# Side-chain swaps in a minibinder against a DUF3598 domain-containing protein

The site on this DUF3598 domain-containing protein posed a mixed chemical problem. Its strands and loops placed aromatic and aliphatic side chains among acidic and basic ones, so a binder had to cover nonpolar surface without stranding charges away from water.

Target sequence: MTSDDAVMRIMRRHEGTWRGRYRHIDIDGVLLDEHDTAVECVFPDEGPYAYVQRNRFSWPDGREESMEFGGVLRDGMLHWDTDSFTGHAWVTHEDAILLKLYRKDEPGVTFTEIILLEDGADHRCRTWHWFRDGTPFQRTLCDEYRVRE

Starting binder, 92 residues: SSPEEEALRKEAYEAMKKQGLGDLLLEFMEKLDKADEEEGREILEEKLKKVRDRLKNELGLSEEEAEKYGREAKQFMKRLVYIRFNPGKNNF

Here is the predicted structure of the unmutated complex.
């Protein structure tokens, strides 16, 4: 199994549509914001991307945001390079997905995200650790549940 | 500013003016309108200090009341900085 095959074996467990709620919390525990999310994880058979993610966020006041981005498989990792950010993701021996992301639209801001899903499960947890110039300043928490049909 | 930011500003003002903090919030929001994100974080720390000082020394509040109002003001003011400088953030 190549290193590329290893990362995709784990990533493919996440295929489908997930719904959850992001909670953004500062270092003092203050809830800064929360909003709903719908996340679609797609694995195209053709084209330049091995993985495509489609996000839709919604807030209680009715605001919605949508985005789509693709990852390129290279050297045992998924890589992103968009107008808003760059980053990469890898997998561990315990089948966790870790990713590091660098904001282009907020210089000096990065995060590390951990995504955990047991094989065959319909509930995954995601945690972000946000850094400004190397110093942690925020967390984001999300529990996501797979949508059937 | 966004409708979400304007709604939060209105909610914060209505709550904080009842606590005797309305003028401090107005000054805070006025300074934020002219600030970048780094300046916004500095303004937040400065104004939170003034809020704590007023709650402690100028309003005749019990310690319990001062702590409660301080937590509420801190939450509103931190949320206002967040929403102003993080509109529509793309979280992976």
């Amino acid at each position: 199994m190549t290193s590329d095959d290893a990362v995709m074996r784990i990533m493919r467990r996440h295929e489908g549509t997930w719904r959850g709620r992001y909670r953004h919390i500062d270092i003092d525990g203050v809830l800064l914001d929360e909003h709903d999310t719908a996340v679609e994880c797609v694995f195209p058979d053709e084209g330049p991307y091995a993985y495509v993610q489609r996000n839709r966020f919604s807030w209680p006041d009715g605001r919605e945001e949508s985005m789509e981005f693709g990852g390129v498989l290279r050297d045992g990792m998924l890589h992103w390079d968009t107008d808003s950010f760059t980053g990469h993701a890898w997998v561990t021996h315990e089948d966790a997905i870790l990713l590091k992301l660098y904001r282009k639209d907020e210089p000096g801001v990065t995060f590390t995200e951990i995504i955990l899903l047991e094989d065959g499960a319909d509930h995954r947890c995601r945690t972000w650790h946000w850094f400004r110039d190397g110093t942690p300043f925020q967390r984001t928490l999300c529990d996501e549940y797979r949508v059937r049909e | 500013s966004s409708p979400e930011e304007e709604a939060l500003r209105k909610e914060a003002y209505e709550a904080m003016k009842k606590q005797g903090l309305g003028d401090l919030l107005l000054e805070f929001m006025e300074k934020l309108d002219k600030a970048d994100e780094e300046e916004g974080r500095e303004i937040l720390e400065e104004k939170l200090k003034k809020v704590r000082d007023r709650l402690k020394n100028e309003l005749g509040l019990s310690e319990e009341e001062a702590e409660k109002y301080g937590r509420e003001a801190k939450q509103f003011m931190k949320r206002l900085v967040y929403i102003r400088f993080n509109p529509g953030k793309n979280n992976f």

Binding was never measured; all structures and outcomes described here were computed predictions. Each candidate was made from the best design so far, called the parent.

## 1. Arg41 to Gly, Phe85 to Val and Asn86 to Thr

Carrying these three swaps, the binder was predicted to attach far less firmly. In the parent, Arg41 on helix 3 lay against target Arg132, while binder Phe85 and Asn86 on helix 4 only grazed target Glu106. The candidate could not be placed reliably. Glycine and the β-branched valine and threonine may have destabilized the helices, but no swap was tested alone.

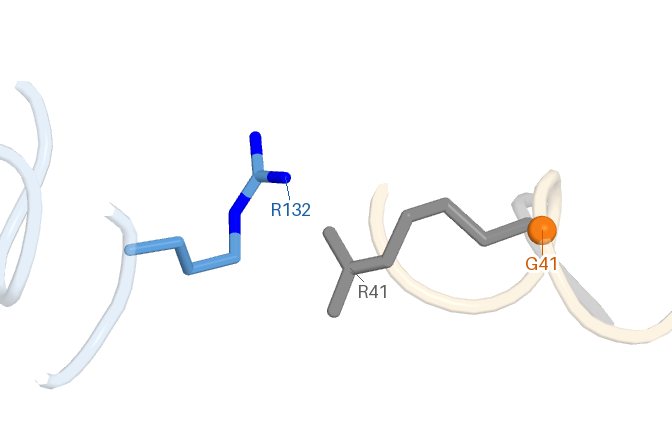
Arg41 to Gly near target Arg132, with the old side chain gray, the new one orange and target residues blue. The close-ups each come from a single predicted structure, whose polar contacts are dashed; the text goes by what most predictions agree on, which may be fewer bonds.

## 2. Glu4 to Asp

Swapping Glu4 to Asp left predicted affinity about where it was, and the parent was retained. Both acids, on helix 1, formed a salt bridge with target Arg63. The shorter aspartate added a backbone hydrogen bond with target Asp61 but remained near its negative charge, so the balance of attraction and repulsion probably changed little.

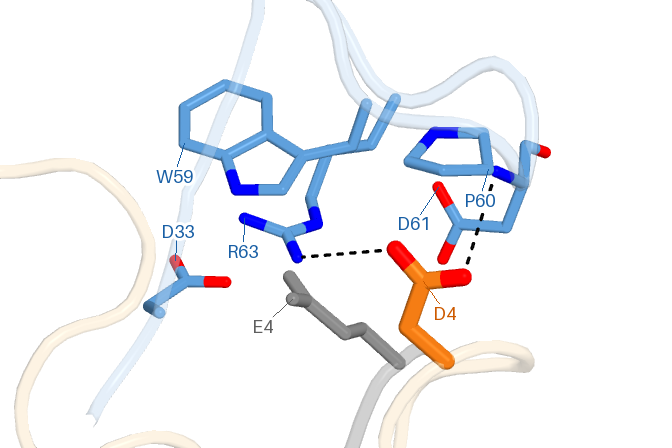
Glu4 to Asp, with target Asp33, Asp61 and Arg63.

## 3. Arg79 to Leu

Judged against the parent, Arg79 to Leu conferred diminished binding in the model. Either side chain at this helix 4 position rested on target Leu32, so the contacts did not explain the loss. Arginine may have better suited a partly exposed position near the target's acidic residues.

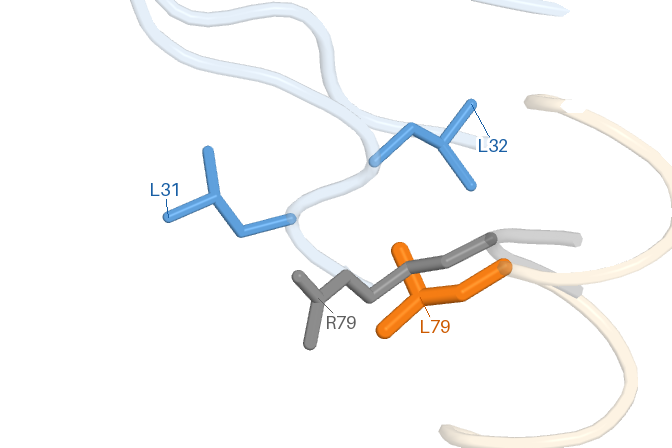
Arg79 to Leu beside target Leu31 and Leu32.

## 4. Lys78 to Trp

For Lys78 to Trp, the model returned severely impaired binding. The lysine had reached from helix 4 across target Val30 to form salt bridges with target Asp26 and Asp28. With tryptophan, no dependable binding arrangement emerged, plausibly because a bulky neutral ring could not replace a cation between two carboxylates.

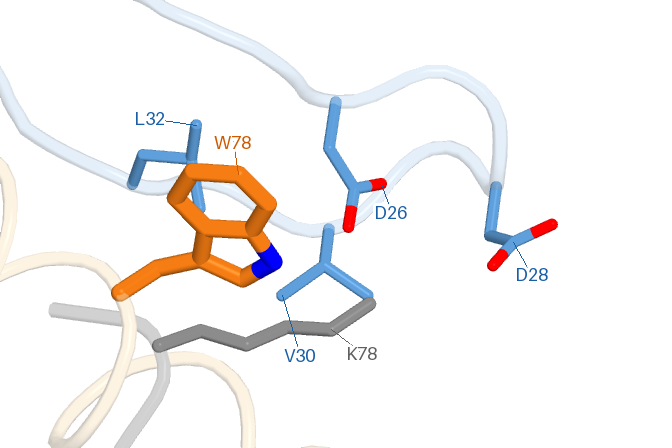
Lys78 to Trp, with target Asp26, Asp28 and Val30.

## 5. Arg71 to Trp

With Arg71 swapped to Trp, the binder was expected to attach more firmly, and this candidate became the parent. The arginine, on helix 4, had made no consistent contact, whereas the indole lay against target Asp28 and Val30. Binder Lys74 also gained a salt bridge with target Asp28, suggesting that the ring both covered this target loop and settled the helix against it.

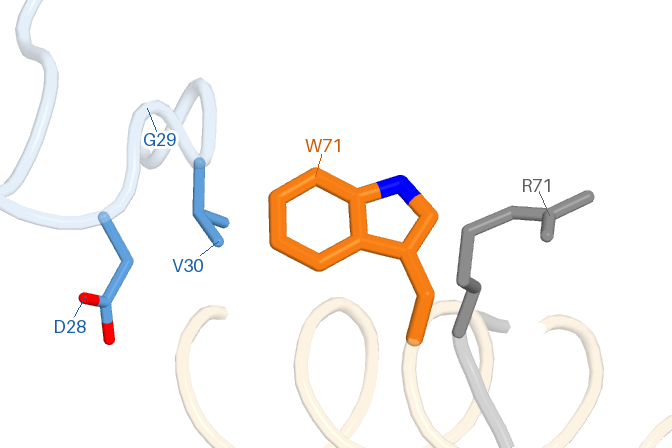
Arg71 to Trp beside target Asp28, Gly29 and Val30.

## 6. Met77 to Leu

The Met77 to Leu swap left computed affinity essentially unchanged and was not kept. Neither residue at this helix 4 position engaged the target consistently, and one helix-compatible hydrophobic side chain apparently stood in for the other.

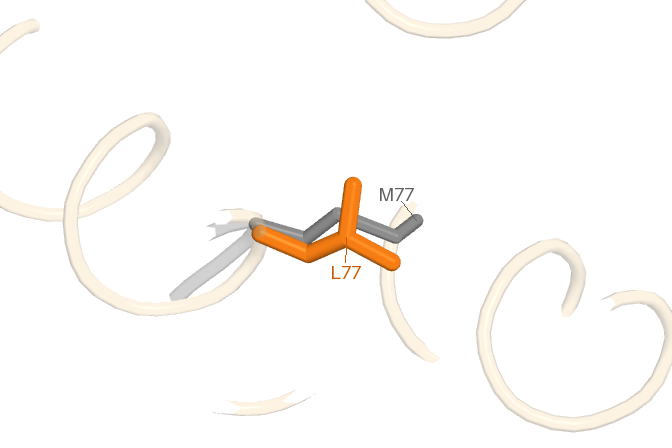
Met77 to Leu, with no target residue close enough to draw.

## 7. Trp71 to His

Relative to the parent, Trp71 to His conferred weaker predicted binding. Packing against target Asp28 and Val30 disappeared, as did the salt bridge from binder Lys74 to Asp28. The smaller, more polar imidazole, like the original arginine, seemed to lack the broad nonpolar face needed here. Trp71 stayed.

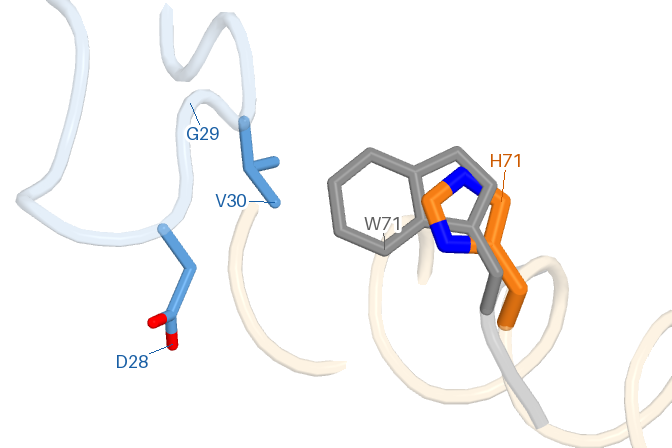
Trp71 to His, with target Asp28, Gly29 and Val30.

## 8. Lys89 to Gln

The prediction for Lys89 to Gln was broadly unaltered binding, and lysine was retained. In the binder's C-terminal loop, a backbone hydrogen bond with target Arg103 gave way to packing against target Trp130. The two contacts may have been of similar value, and the positive charge appeared dispensable.

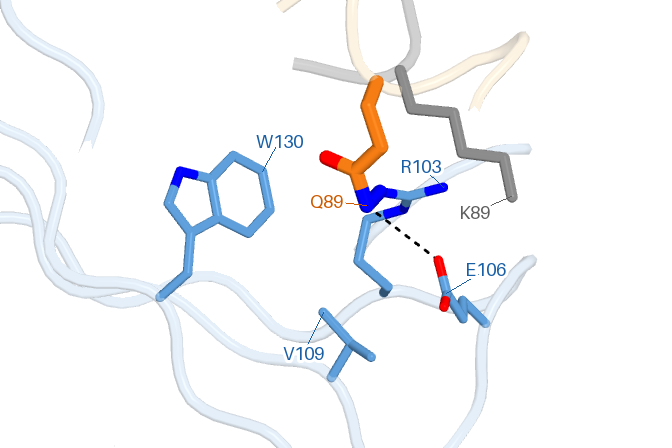
Lys89 to Gln among target Arg103, Glu106 and Trp130.

## 9. Trp71 to Tyr, Tyr82 to Phe and Pro87 to Ala

Bearing these swaps, the binder was predicted to hold far less firmly. It also sat differently on the target. Residue 71 left target Asp28 and Val30 for His123, while residue 82, on helix 4, left target His24, Leu32 and Asp33 for Ala96 and Leu116. Loop residue 87 lost its glancing contact with target Arg63. A smaller ring, a missing hydroxyl and a looser loop could each have contributed.

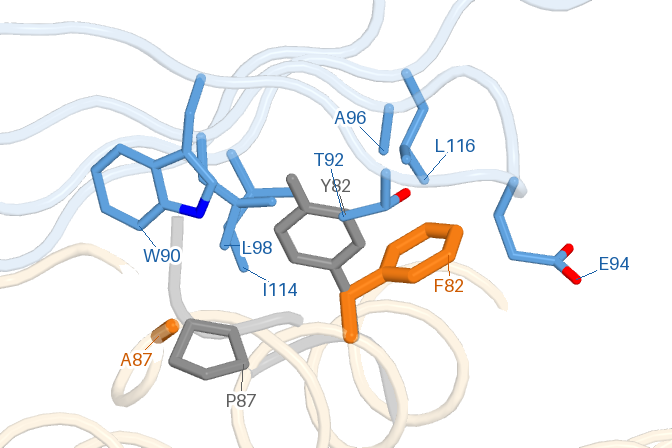
Tyr82 to Phe and Pro87 to Ala, with the old binder laid onto the new pose near target Ala96 and Leu116.

## 10. Gly88 to Trp

Changing Gly88 to Trp sharply weakened modelled affinity. The loop glycine had just brushed target Phe57, Trp59 and Glu65, and the candidate had no credible docked position. Despite the aromatic neighbors, there may have been no room for an indole, or the loop may have needed backbone angles favorable only to glycine.

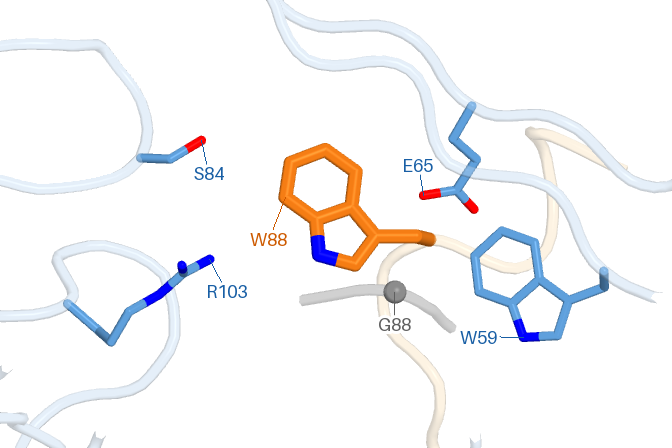
Gly88 to Trp laid onto the parent's pose, with target Trp59, Glu65 and Arg103.

## 11. Pro87 to Tyr

Judged against the parent, Pro87 to Tyr conferred improved predicted binding and was carried forward. Where proline had only skimmed target Arg63, tyrosine packed against target Asp33, Trp59 and Arg63. A ring with a polar tip probably suited this aromatic and charged patch. Binder Phe92 also changed partners, exchanging target Phe69, Trp80 and Leu99 for Arg103 and Trp130.

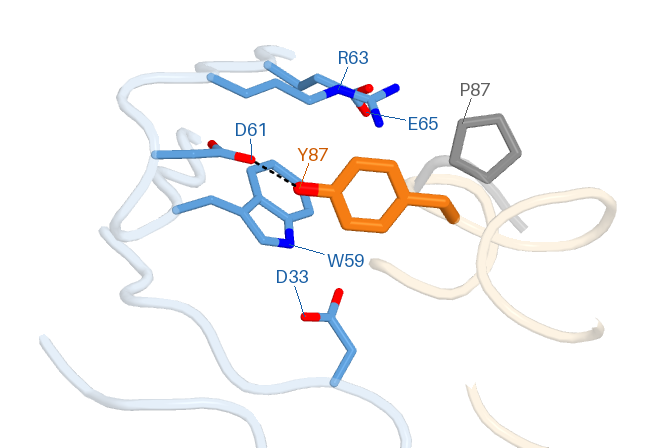
Pro87 to Tyr beside target Asp33, Trp59 and Arg63.

## 12. Glu37 to Asp, Lys78 to Leu and Tyr82 to Ile

For this combination, the model returned greatly impaired binding. In the parent, Glu37 on helix 3 paired with target Arg132, Lys78 paired with target Asp26 and Asp28, and Tyr82 covered target Leu32 and Asp33. The candidate yielded no trustworthy complex. Removal of the lysine charge was a plausible cause, given candidate 4, although the other swaps could have shared responsibility.

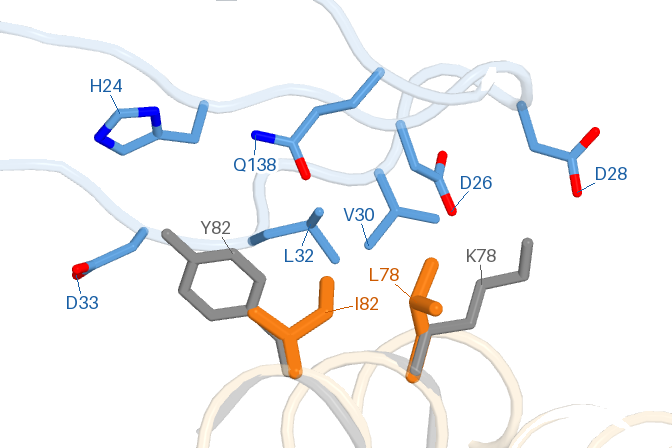
Lys78 to Leu and Tyr82 to Ile laid onto the parent's pose, with target Asp26, Asp28, Leu32 and Asp33.

## 13. Lys78 to Glu, Asn90 to Ile and Phe92 to Leu

With these swaps, the binder was expected to attach much less firmly. Glu78 put a negative charge beside target Asp26 and Asp28, replacing both salt bridges with likely repulsion. In the binder's loop, residue 90 moved from target Trp130 to Met67 and Ser84, and Tyr87 lost contact with target Trp59. Leu92 kept the backbone hydrogen bonds with target Tyr22 and Arg126 and still had hydrophobic neighbors. Charge reversal was the simplest explanation, but it was not isolated.

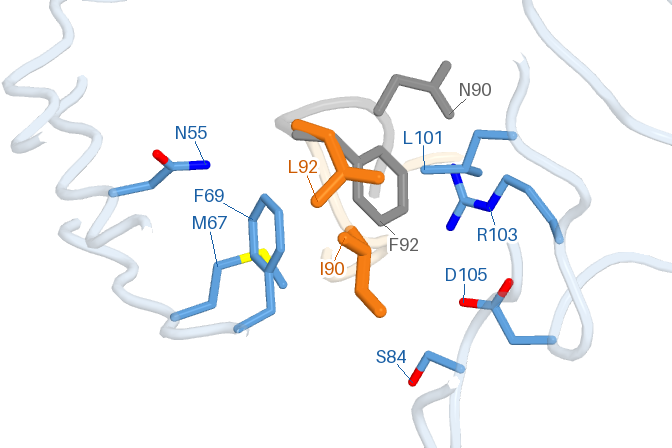
Phe92 to Leu and Asn90 to Ile, with target Met67, Phe69, Ser84 and Arg103.

## 14. Glu4 to Thr, Ala73 to Phe and Asn90 to Tyr

Together, these swaps improved predicted affinity, and the candidate became the parent. Thr4 hydrogen-bonded to target Asp61, where glutamate had presented a like charge. Tyr90 kept the asparagine's contact with target Trp130, added target Phe137, and hydrogen-bonded to target Glu106 instead of Arg103. Binder Arg79 gained a hydrogen bond to the backbone of target Leu31. Position 73, on helix 4, had no persistent target contact before or after. Relief of repulsion and added aromatic packing may both have helped, but their shares could not be separated.

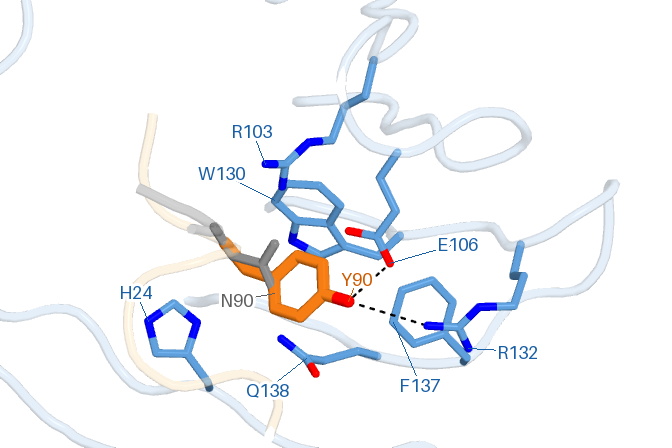
Asn90 to Tyr among target Arg103, Glu106, Trp130 and Phe137.

## 15. Thr4 to Glu, Glu37 to Asp and Lys89 to His

Compared with the parent, these swaps conferred diminished computed binding. Glu4 restored a negative charge near target Asp33 and Asp61, and the shorter Asp37 lost the salt bridge with target Arg132 while staying near target Glu106. His89 added hydrogen bonds to target Arg103 and Glu106, but binder Tyr90 and Arg79 lost theirs. The combined losses apparently outweighed the new contacts.

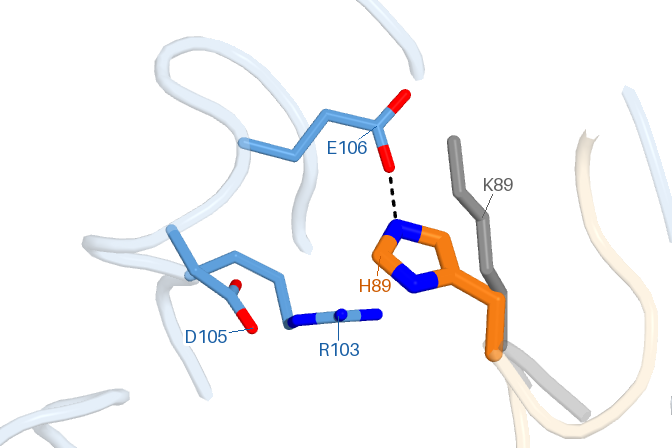
Lys89 to His beside target Arg103, Asp105 and Glu106.

## The final design and what the target favored

Candidate 14 was the best overall, with a confidently modelled interface and far better predicted binding than the start. It carried Glu4 to Thr, Arg71 to Trp, Ala73 to Phe, Pro87 to Tyr and Asn90 to Tyr.

Final sequence: SSPTEEALRKEAYEAMKKQGLGDLLLEFMEKLDKADEEEGREILEEKLKKVRDRLKNELGLSEEEAEKYGWEFKQFMKRLVYIRFNYGKYNF

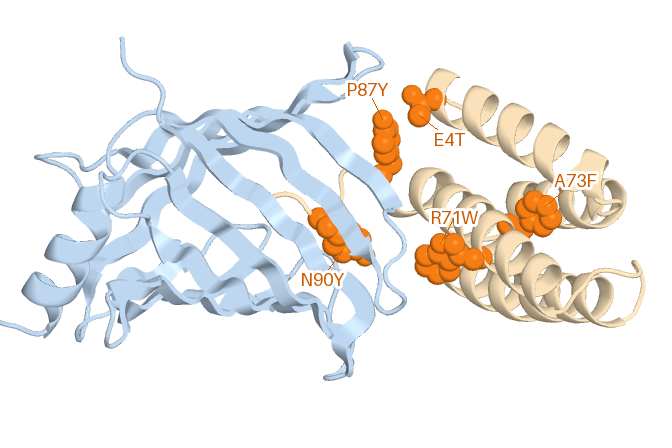
The final complex, with the target pale blue, the binder pale orange and side chains that differ from the start as orange spheres.

The predictions favored an interface carried by the binder's helix 4 and C-terminal loop. On the helix, they favored a cation at 78 facing target Asp26 and Asp28, a large aromatic at 71 over target Val30, and arginine over leucine at 79. In the loop, they favored tyrosine at 87 against target Trp59 and glycine over tryptophan at 88.

Support for binder Thr4, Glu37, Tyr82, Tyr90 and Phe92 came only from combined swaps and contacts. It pointed to a neutral hydrogen-bonding group near target Asp61, an acid long enough to reach target Arg132, and rings against the target's nonpolar strand residues. The predictions disfavored removing or reversing the charge at 78, shrinking the ring at 71 and putting a bulky residue at 88, and, less certainly, placing poor helix formers in helices 3 and 4.